A binder at this site had to satisfy exposed backbone groups while covering hydrophobic side chains interspersed with charged ones. The target was a VapC family toxin of a type II toxin-antitoxin system from Novosphingobium naphthalenivorans, and the binder was a 126-residue nanobody. All structures and outcomes came from comparing computed interfaces, and none was measured.

Target sequence: EEQLFLSVVSLAELRHGIERLDDGGRKAALDVWLTEQLAPRFEERLLLVDPGTADQWGRVVARTQSAGRPMGAMDAFLAAHALQHQLTLVTRNVSDFEAAGVRLFNPWTEGKQS

Starting nanobody: QVQLVESGGGLVQAGGSLRLSCAASGRASSVDDMGWFRQAPGKEREIVGAIGSLDESTYYADSVRGRVTISRDYAQNTVYLQMNSLKPEDTAVYYCAAYWGLSSMLVRPGPPLGYWGQGTQVTVSS

In silico complex, binder last:
Amino acid sequence: EEQLFLSVVSLAELRHGIERLDDGGRKAALDVWLTEQLAPRFEERLLLVDPGTADQWGRVVARTQSAGRPMGAMDAFLAAHALQHQLTLVTRNVSDFEAAGVRLFNPWTEGKQS
Amino acid sequence: QVQLVESGGGLVQAGGSLRLSCAASGRASSVDDMGWFRQAPGKEREIVGAIGSLDESTYYADSVRGRVTISRDYAQNTVYLQMNSLKPEDTAVYYCAAYWGLSSMLVRPGPPLGYWGQGTQVTVSS
Repeated sequence: EEQLFLSVVSLAELRHGIERLDDGGRKAALDVWLTEQLAPRFEERLLLVDPGTADQWGRVVARTQSAGRPMGAMDAFLAAHALQHQLTLVTRNVSDFEAAGVRLFNPWTEGKQS
Repeated sequence: QVQLVESGGGLVQAGGSLRLSCAASGRASSVDDMGWFRQAPGKEREIVGAIGSLDESTYYADSVRGRVTISRDYAQNTVYLQMNSLKPEDTAVYYCAAYWGLSSMLVRPGPPLGYWGQGTQVTVSS
């Protein structure tokens, strides 16, 4: 648990995903979870966008465009945070990030990429 | 602190069905990615399938594709593995696992940490 960090970009994507759900019990439960469990749990391990993040972002976007693998802006911020803080990005879609130069881990393959 | 408890295993005849349950307690809530793994005697543990925490996307290993379904009950913090058309080669101890790896999480370098249950035995007789 203390090995985990959360990007503020991930919070934005989580809120967006929750708001797209139809009103109902699931949406309400996820809203409470986001505000009362997730955000407080990562209060001291929350990565904010700062000038170092912006610098890495520009490098990532240029690198991935040059590789013919353009990356969406939000994904590039996640990659930027990983590079800025020397962290591994956990993702089920490792191919989306291959050109970003970020260390990747897919939990569904149980660490086969070592 | 996270606890995972599998249930629903047992003896079943070939062609039969079983539904395994994985109840999660503690901070391994409905928001963790969850997976099912199995280990037959003398073999390495292998993934059976997984389900995403928010988008409910699913993954199934080729060896079980078309015969299993993973679903999640957020109110009970439980993940299910429905197995149909069971074969003797499906005999194994089945484990559920929870991982803190919500898509887009970042982790320090090193072995990734996950939570595993103690397993439930599934035996398929011919």

Numbering runs sequentially along each chain, without an antibody scheme. In the starting model, CDR3 residues 104 to 108 paired their backbone with the target's Gln3, Phe5, Thr88 and Val90, while CDR2 met its Arg26, Arg92 and Trp108. Each variant was compared with its parent sequence, the best design up to that point.

## Position 103

Lysine in place of Ser103 yielded a binder predicted to grip about as firmly as the parent sequence. The serine had only grazed the target, whereas the lysine formed a salt bridge with target Asp75. The cost of desolvating the charges may have cancelled the benefit, and serine stayed.

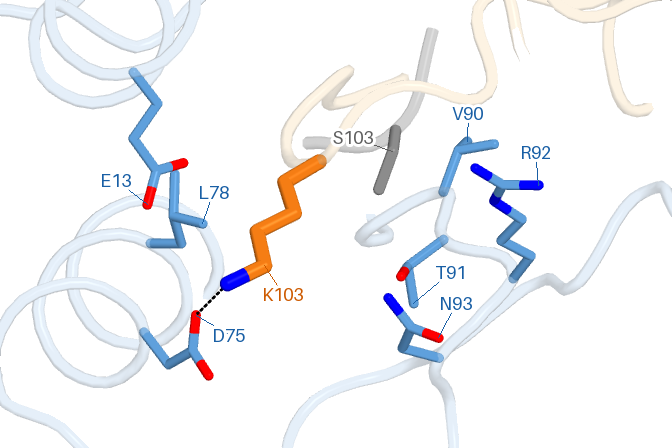
Lysine (orange) in place of Ser103 (gray), with target residues including Asp75 and Arg92 in blue. Each close-up shows one of several predicted models, with close polar atoms joined by dashes; only those that persist from model to model count as bonds in the text.

## Positions 51 and 113

With leucine in place of Ile51 and tryptophan in place of Leu113, predicted binding was equivalent to the parent's. Position 51 remained marginal to the interface. The tryptophan reached target Phe105, but binder Val107 lost its packing against target Gln3, and neither substitution was kept.

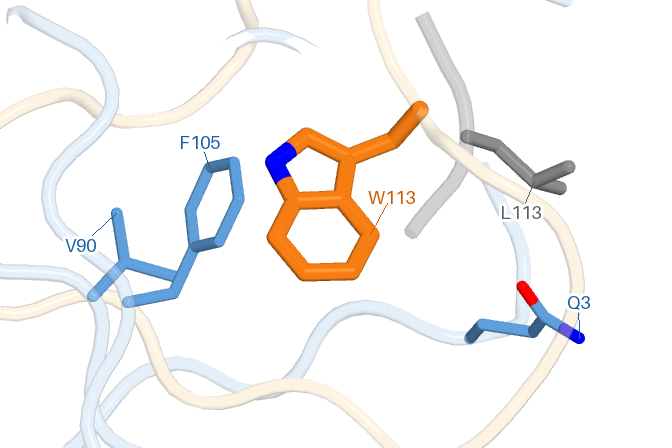
Tryptophan in place of Leu113, near target Gln3, Val90 and Phe105.

## Positions 31, 105 and 113

Isoleucine in place of Val31, phenylalanine in place of Met105 and tryptophan in place of Leu113 registered as probably neutral for predicted affinity. The phenylalanine exchanged methionine's contacts with target Leu6 and Phe42 for Leu4 and Val90. Isoleucine still lay against target Trp33, and the tryptophan now met target Gly111. Packing seemed mostly redistributed, and the parent stood.

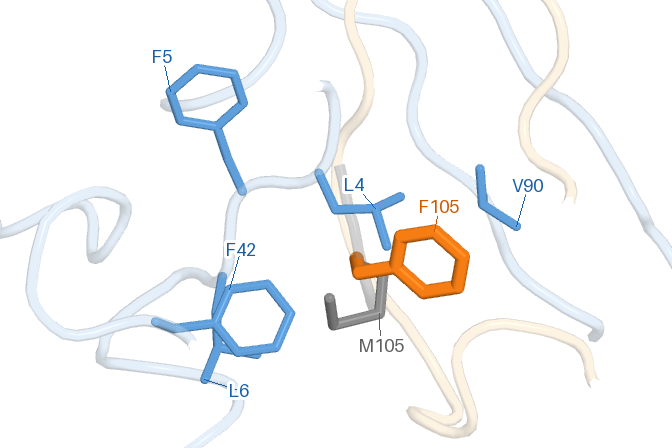
Phenylalanine in place of Met105, among target Leu4, Leu6, Phe42 and Val90.

## Position 108

With lysine in place of Arg108, the modelled grip was no tighter or looser than before. Lysine preserved the charge, the backbone bond to target Gln3 and the contact with target Phe5, while its other packing moved from Gln3 to Leu87. Arginine was retained.

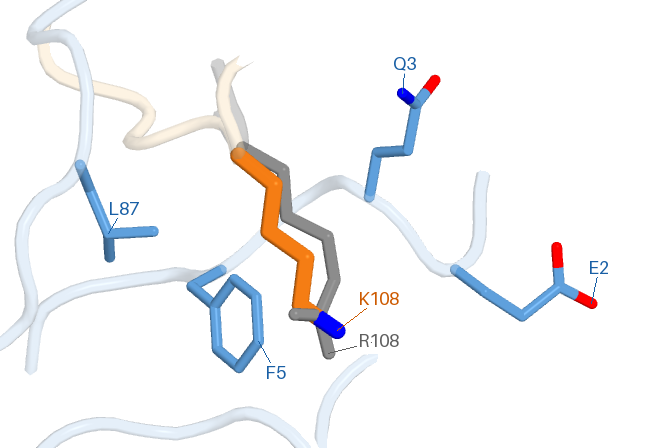
Lysine in place of Arg108, beside target Gln3, Phe5 and Leu87.

## Positions 56, 99, 104 and 105

Threonine in place of Glu56, leucine in place of Ser104 and tryptophans in place of Tyr99 and Met105 left an equally good predicted binder. Binder Trp105 added target Leu4 and Leu38 to methionine's contacts, and Leu104 reached target Leu14. However, position 56 lost its salt bridge to target Arg26, position 104 its backbone bond to target Val90, and position 99 its contact with target Phe105. None was carried forward.

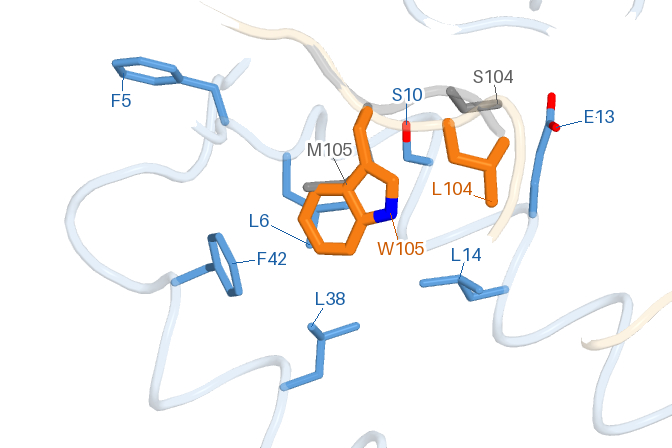
Tryptophan in place of Met105 and leucine in place of Ser104, with target Leu6, Leu14, Leu38 and Phe42.

## Positions 50, 54, 103 and 104

Proline in place of Ala50, glutamine in place of Leu54, glycine in place of Ser103 and threonine in place of Ser104 gave a binder expected to hold just as firmly. Target Trp108 stayed against position 50 and gained binder Phe37 and Tyr99 as neighbours. Lost contacts with target Arg26, Leu78 and Val90 perhaps offset this, and the parent remained.

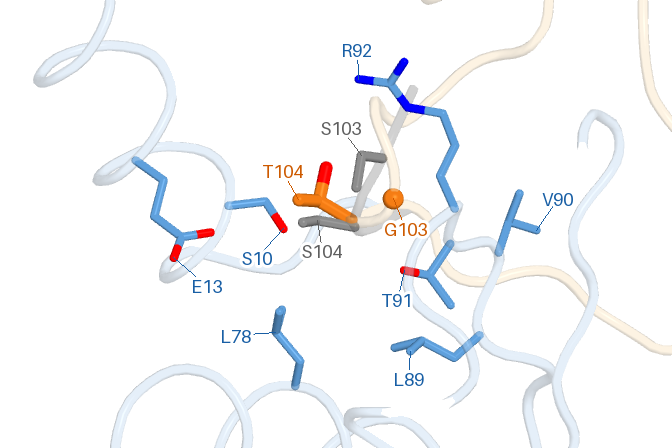
Threonine in place of Ser104 and glycine in place of Ser103, near target Ser10, Leu78 and Val90.

## Position 105

Tyrosine in place of Met105 was predicted to bind better than the parent sequence. The ring kept the backbone bond to target Val90 and lay against target Leu4 and Val90 instead of Leu6 and Phe42, while binder Trp100 took up the Phe42 contact. This sharing of the hydrophobic surface may have outweighed the lost salt bridge between binder Glu56 and target Arg26. Phenylalanine had packed similarly without a gain, though alongside other substitutions, so the hydroxyl's role was unresolved. Tyr105 was carried forward.

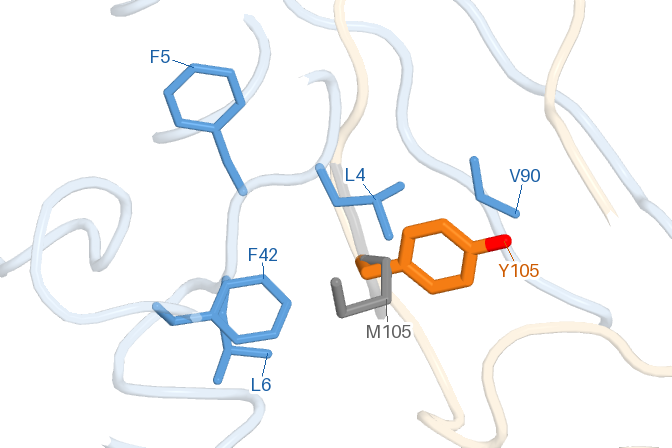
Tyrosine in place of Met105, with target Leu4, Leu6, Phe42 and Val90.

## Positions 28, 30, 33 and 106

Valine in place of Ala28, glycine in place of Ser30, threonine in place of Asp33 and asparagine in place of Leu106 signalled a possible loss of predicted affinity. The variant could not be placed reliably on the target and was dropped. In the parent, Leu106 had nestled among target Phe5, His81, Ala82, Leu87 and Leu89, probably poor surroundings for an amide. Binder Asp33 had also bonded to target Arg92 and Trp108, so the cause was uncertain.

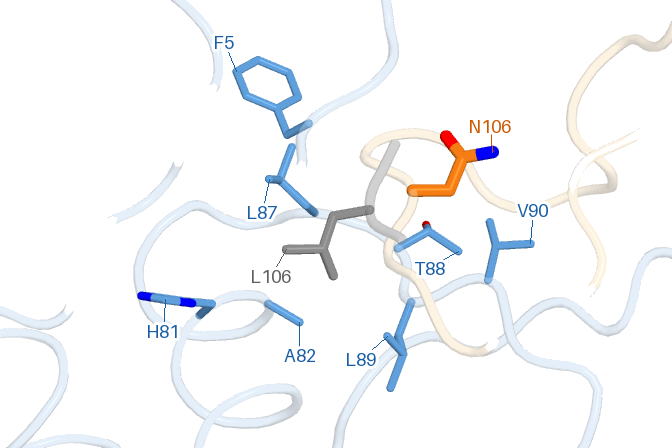
Asparagine in place of Leu106, superimposed on the parent's pose beside target Phe5, Ala82, Leu87 and Leu89.

## Positions 31 and 104

With tyrosine in place of Val31 and histidine in place of Ser104, the computed grip was essentially unchanged. Tyrosine covered target Leu30 and Trp33, as valine had. Histidine kept the bonds to target Ser10 and Thr91 and added packing against Leu78 and Phe97, but the extra bulk brought no evident return and the parent stayed.

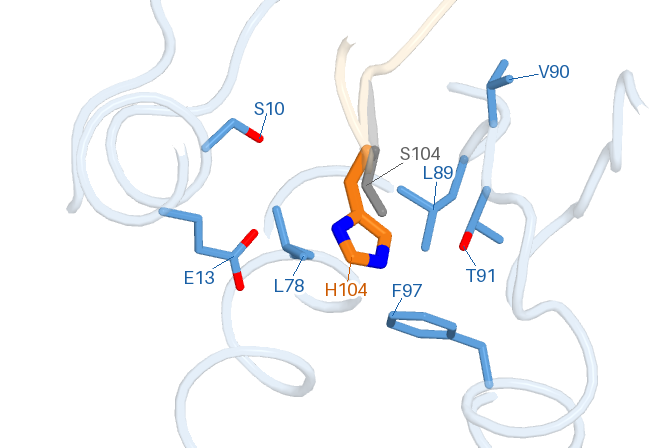
Histidine in place of Ser104, near target Ser10, Leu78, Thr91 and Phe97.

## Positions 111 and 114

Alanine in place of Pro111 and tyrosine in place of Gly114 made the nanobody a stronger predicted binder. Glycine had made no lasting contact, whereas tyrosine lay across target Phe105, Pro107 and Gly111 and hydrogen-bonded to the Pro107 backbone. Alanine settled against target Gln3, which proline had only brushed. The ring's new contacts looked the likelier cause, although the substitutions came together. Both entered the parent sequence.

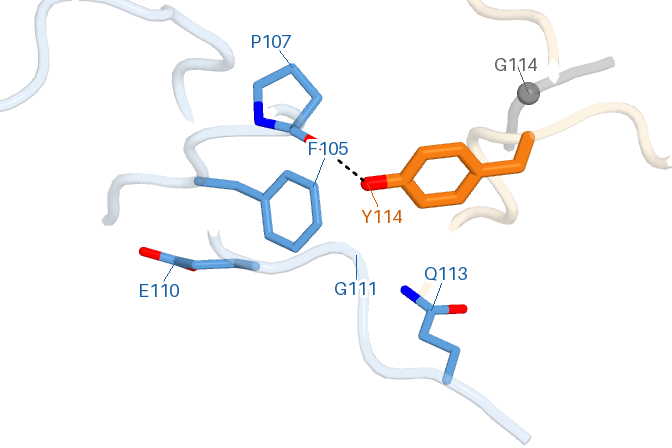
Tyrosine in place of Gly114, against target Phe105, Pro107 and Gly111.

## Positions 33, 105 and 114

Asparagine in place of Asp33, phenylalanine in place of Tyr105 and glycine in place of Tyr114 yielded a binder predicted to grip less firmly. The contacts of position 114 vanished, asparagine lost the hydrogen bond to target Trp108, and the phenylalanine turned toward target Leu6, Leu38 and Phe42. This fitted a useful role for the tyrosines without isolating either, and both stayed.

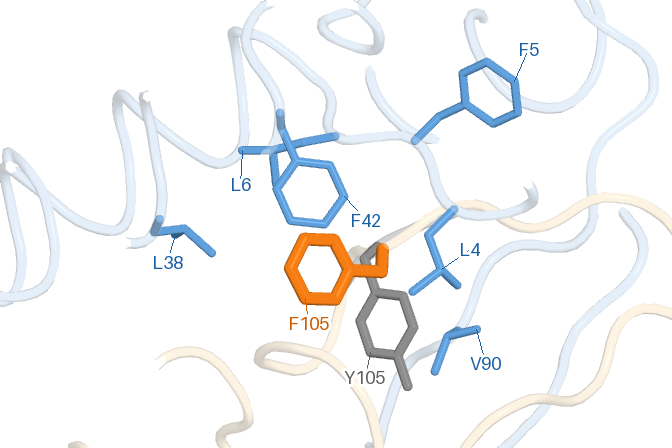
Phenylalanine in place of Tyr105, among target Leu4, Leu6, Leu38 and Phe42.

## Positions 53, 55, 102 and 106

Asparagine in place of Ser53, alanine in place of Asp55, proline in place of Leu102 and lysine in place of Leu106 came out level with the parent in predicted binding. Alanine gave up the salt bridge to target Arg92, and proline met target Leu14. CDR3 also changed register, with Lys106 pairing with target Thr88 and Tyr105 taking over the backbone bond to target Phe5. That slip apparently spared lysine from burial in leucine's pocket. The variant was not adopted.

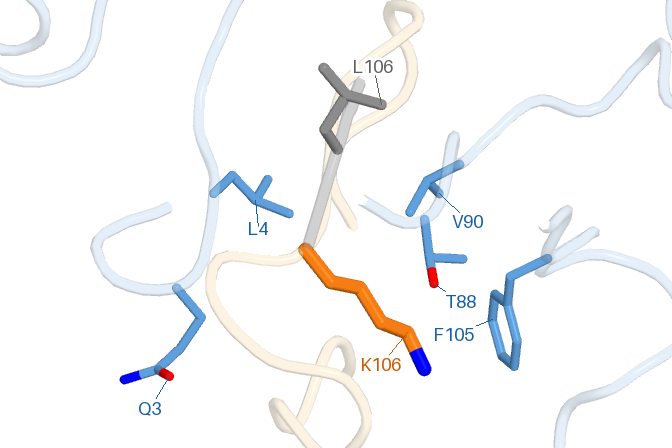
Lysine in place of Leu106, with the parent superimposed on the new pose near target Thr88, Val90 and Phe105.

## Positions 30, 52 and 99

Glycine in place of Ser30, serine in place of Gly52 and tryptophan in place of Tyr99 pointed to a gain in predicted affinity. Binder Ser52 and Asp33 now packed against target Trp108, while Trp99 kept tyrosine's packing on target Pro107 and Trp108 without its hydrogen bond. Gly30 made no stable contact. A closer fit around the target's indole may have outweighed losing the salt bridge from binder Asp55 to target Arg92. All three were kept.

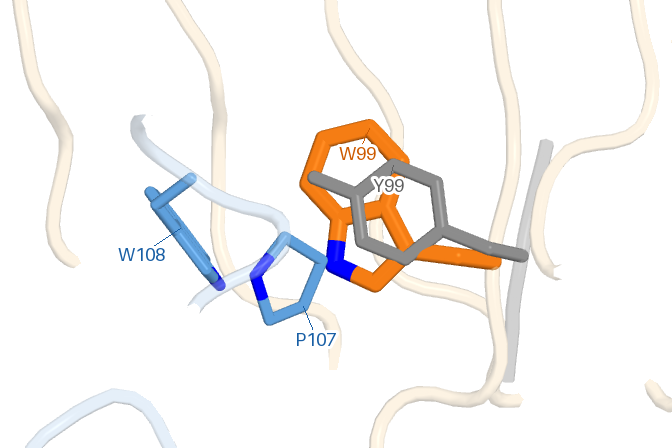
Tryptophan in place of Tyr99, beside target Pro107 and Trp108.

## Positions 52 and 106

With leucine in place of Ser52 and isoleucine in place of Leu106, the modelled grip was far looser than before. The contacts did not explain so large a fall. Leucine still met target Trp108, and isoleucine stayed in the pocket, trading target Leu89 for Leu47 and His81. Crowding at 52 or awkward branching at 106 was conceivable, and both were discarded.

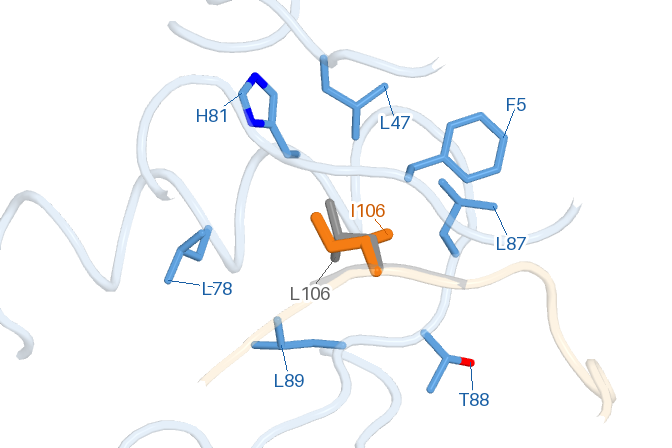
Isoleucine in place of Leu106, among target Phe5, Leu47, His81 and Leu89.

## Positions 28, 31, 53 and 102

Glycine in place of Ala28, leucine in place of Val31, alanine in place of Ser53 and valine in place of Leu102 produced a stronger predicted binder. Valine kept target Leu14 but withdrew from target Trp33, which still touched Leu31 and gained a hydrogen bond to the backbone of binder Ser29. Binder Trp100 also reached target Leu6. Gly28 stayed clear of the target and Ala53 preserved the backbone bond to target Arg26. The gain plausibly reflected collective repacking, and all four were carried forward.

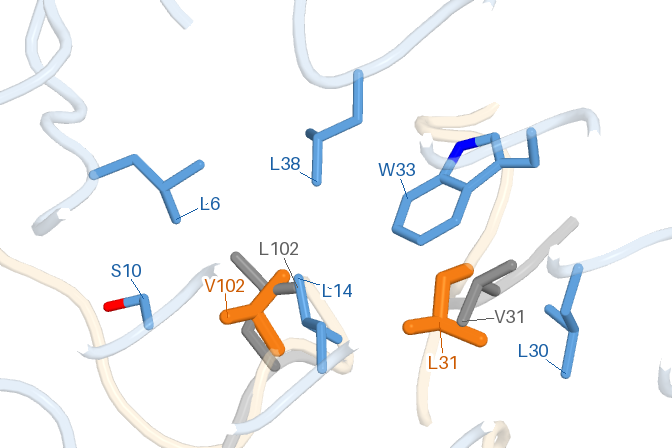
Valine in place of Leu102 and leucine in place of Val31, with target Leu6, Leu14 and Trp33.

## Positions 58 and 105

Valine in place of Thr58 and proline in place of Tyr105 gave a binder expected to hold less firmly. Position 58 had been peripheral. Proline retained the backbone bond to target Val90 but no longer covered target Leu4, and binder Trp100 lost target Leu6. Thinner hydrophobic coverage was a likely cause, and the parent stood.

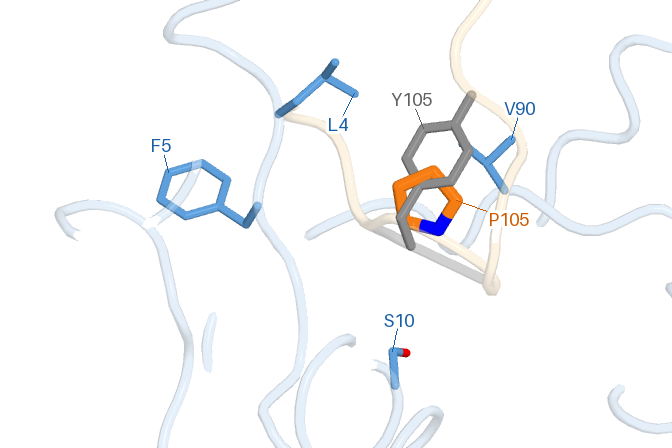
Proline in place of Tyr105, near target Leu4 and Val90.

## Positions 58, 102, 104 and 114

Tyrosine in place of Thr58, aspartate in place of Val102, arginine in place of Ser104 and valine in place of Tyr114 fared far worse than the parent in predicted binding. The pose shifted, with aspartate leaving target Leu14 for a salt bridge to Arg92 and the new arginine losing serine's contacts with target Leu78 and Thr91. Val114 retained only target Phe105, and Tyr58 found no steady partner. The new ion pair apparently could not repay these losses, and nothing was kept.

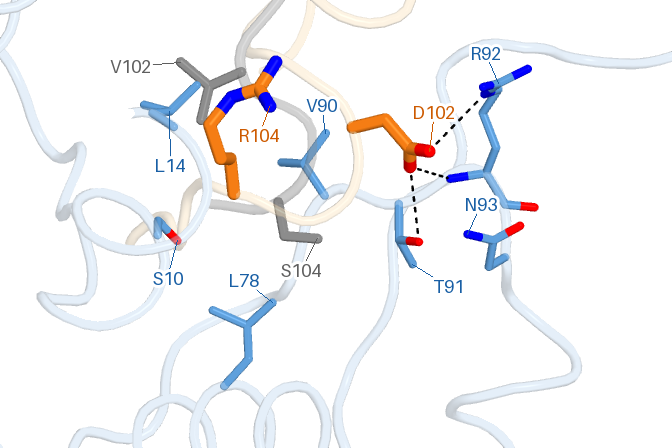
Arginine in place of Ser104 and aspartate in place of Val102, with target Ser10, Leu14, Thr91 and Arg92.

## Positions 53, 100, 102 and 114

Glutamine in place of Ala53, serine in place of Trp100, methionine in place of Val102 and threonine in place of Tyr114 signalled a large loss of predicted affinity. Tryptophan had spanned target Leu4, Leu6, Leu38 and Phe42, a surface that serine hardly reached and methionine only partly reclaimed. Threonine merely skimmed target Phe105 and Pro107, while glutamine kept the backbone bond to target Arg26. Removing both rings probably did the damage, and the variant was dropped.

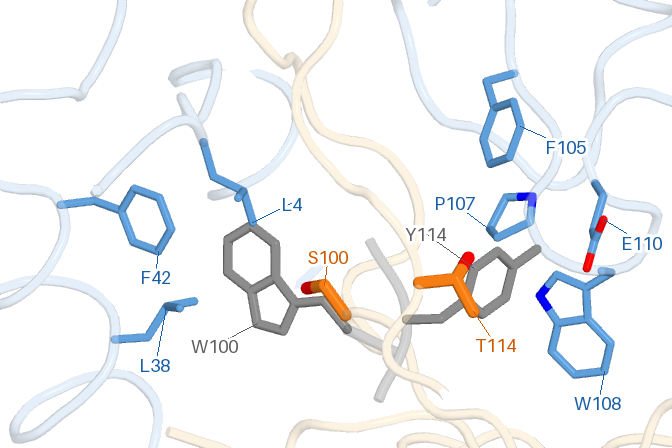
Threonine in place of Tyr114 and serine in place of Trp100, with target Leu4, Phe42, Phe105 and Pro107.

## Positions 29, 31, 54 and 108

With threonine in place of Ser29, isoleucine in place of Leu31, valine in place of Leu54 and serine in place of Arg108, the computed grip was looser. Position 29 lost its bond to target Trp33, although isoleucine still packed there. Valine no longer reached target Gly17, and serine lost target Phe5, which both arginine and lysine had covered. These losses may have added up, and the parent was retained.

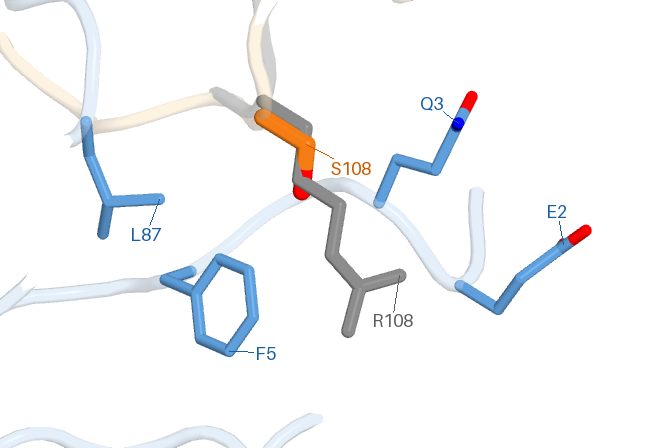
Serine in place of Arg108, beside target Gln3 and Phe5.

## What the predictions favored

The best design carried Gly28, Gly30, Leu31, Ser52, Ala53, Trp99, Val102, Tyr105, Ala111 and Tyr114. It was predicted to bind far better than the starting nanobody, with a confidently modelled interface.

Final sequence: QVQLVESGGGLVQAGGSLRLSCAASGRGSGLDDMGWFRQAPGKEREIVGAISALDESTYYADSVRGRVTISRDYAQNTVYLQMNSLKPEDTAVYYCAAWWGVSSYLVRPGAPLYYWGQGTQVTVSS

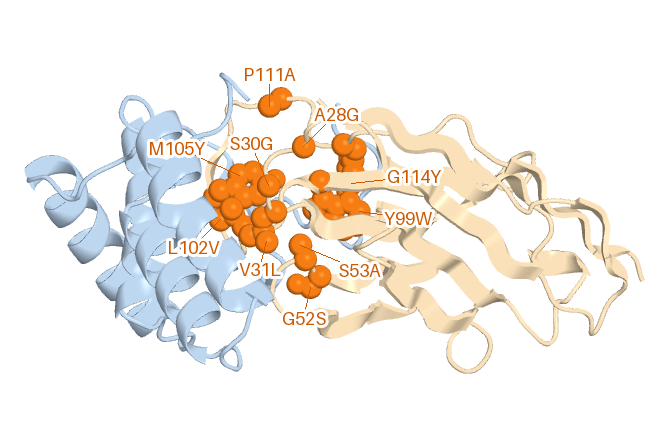
The final complex, with the target pale blue, the binder pale orange and side chains that differ from the start as orange spheres.

The predictions favored an extended CDR3 whose residues 105 to 108 paired with the target's backbone, flanked by aromatic side chains. Tyr105, the only gain isolated by a single substitution, covered target Leu4 and Val90. Trp100 spanned the neighbouring hydrophobic patch, and Tyr114 both packed and hydrogen-bonded along the target's C-terminal loop. Binder Trp99, Ser52, Asp33, Ile47 and Tyr59 surrounded target Trp108.

Elsewhere the models favored keeping leucine at 106, a compact hydrophobic residue at 102 and a long side chain at 108, while 104 tolerated several kinds. Variants that removed the rings at 100 or 114, put proline at 105, charged both 102 and 104, or combined leucine at 52 with isoleucine at 106 were predicted to bind worse, though each involved several substitutions. Added salt bridges brought no predicted gain, so close packing around intact backbone pairing appeared to matter more.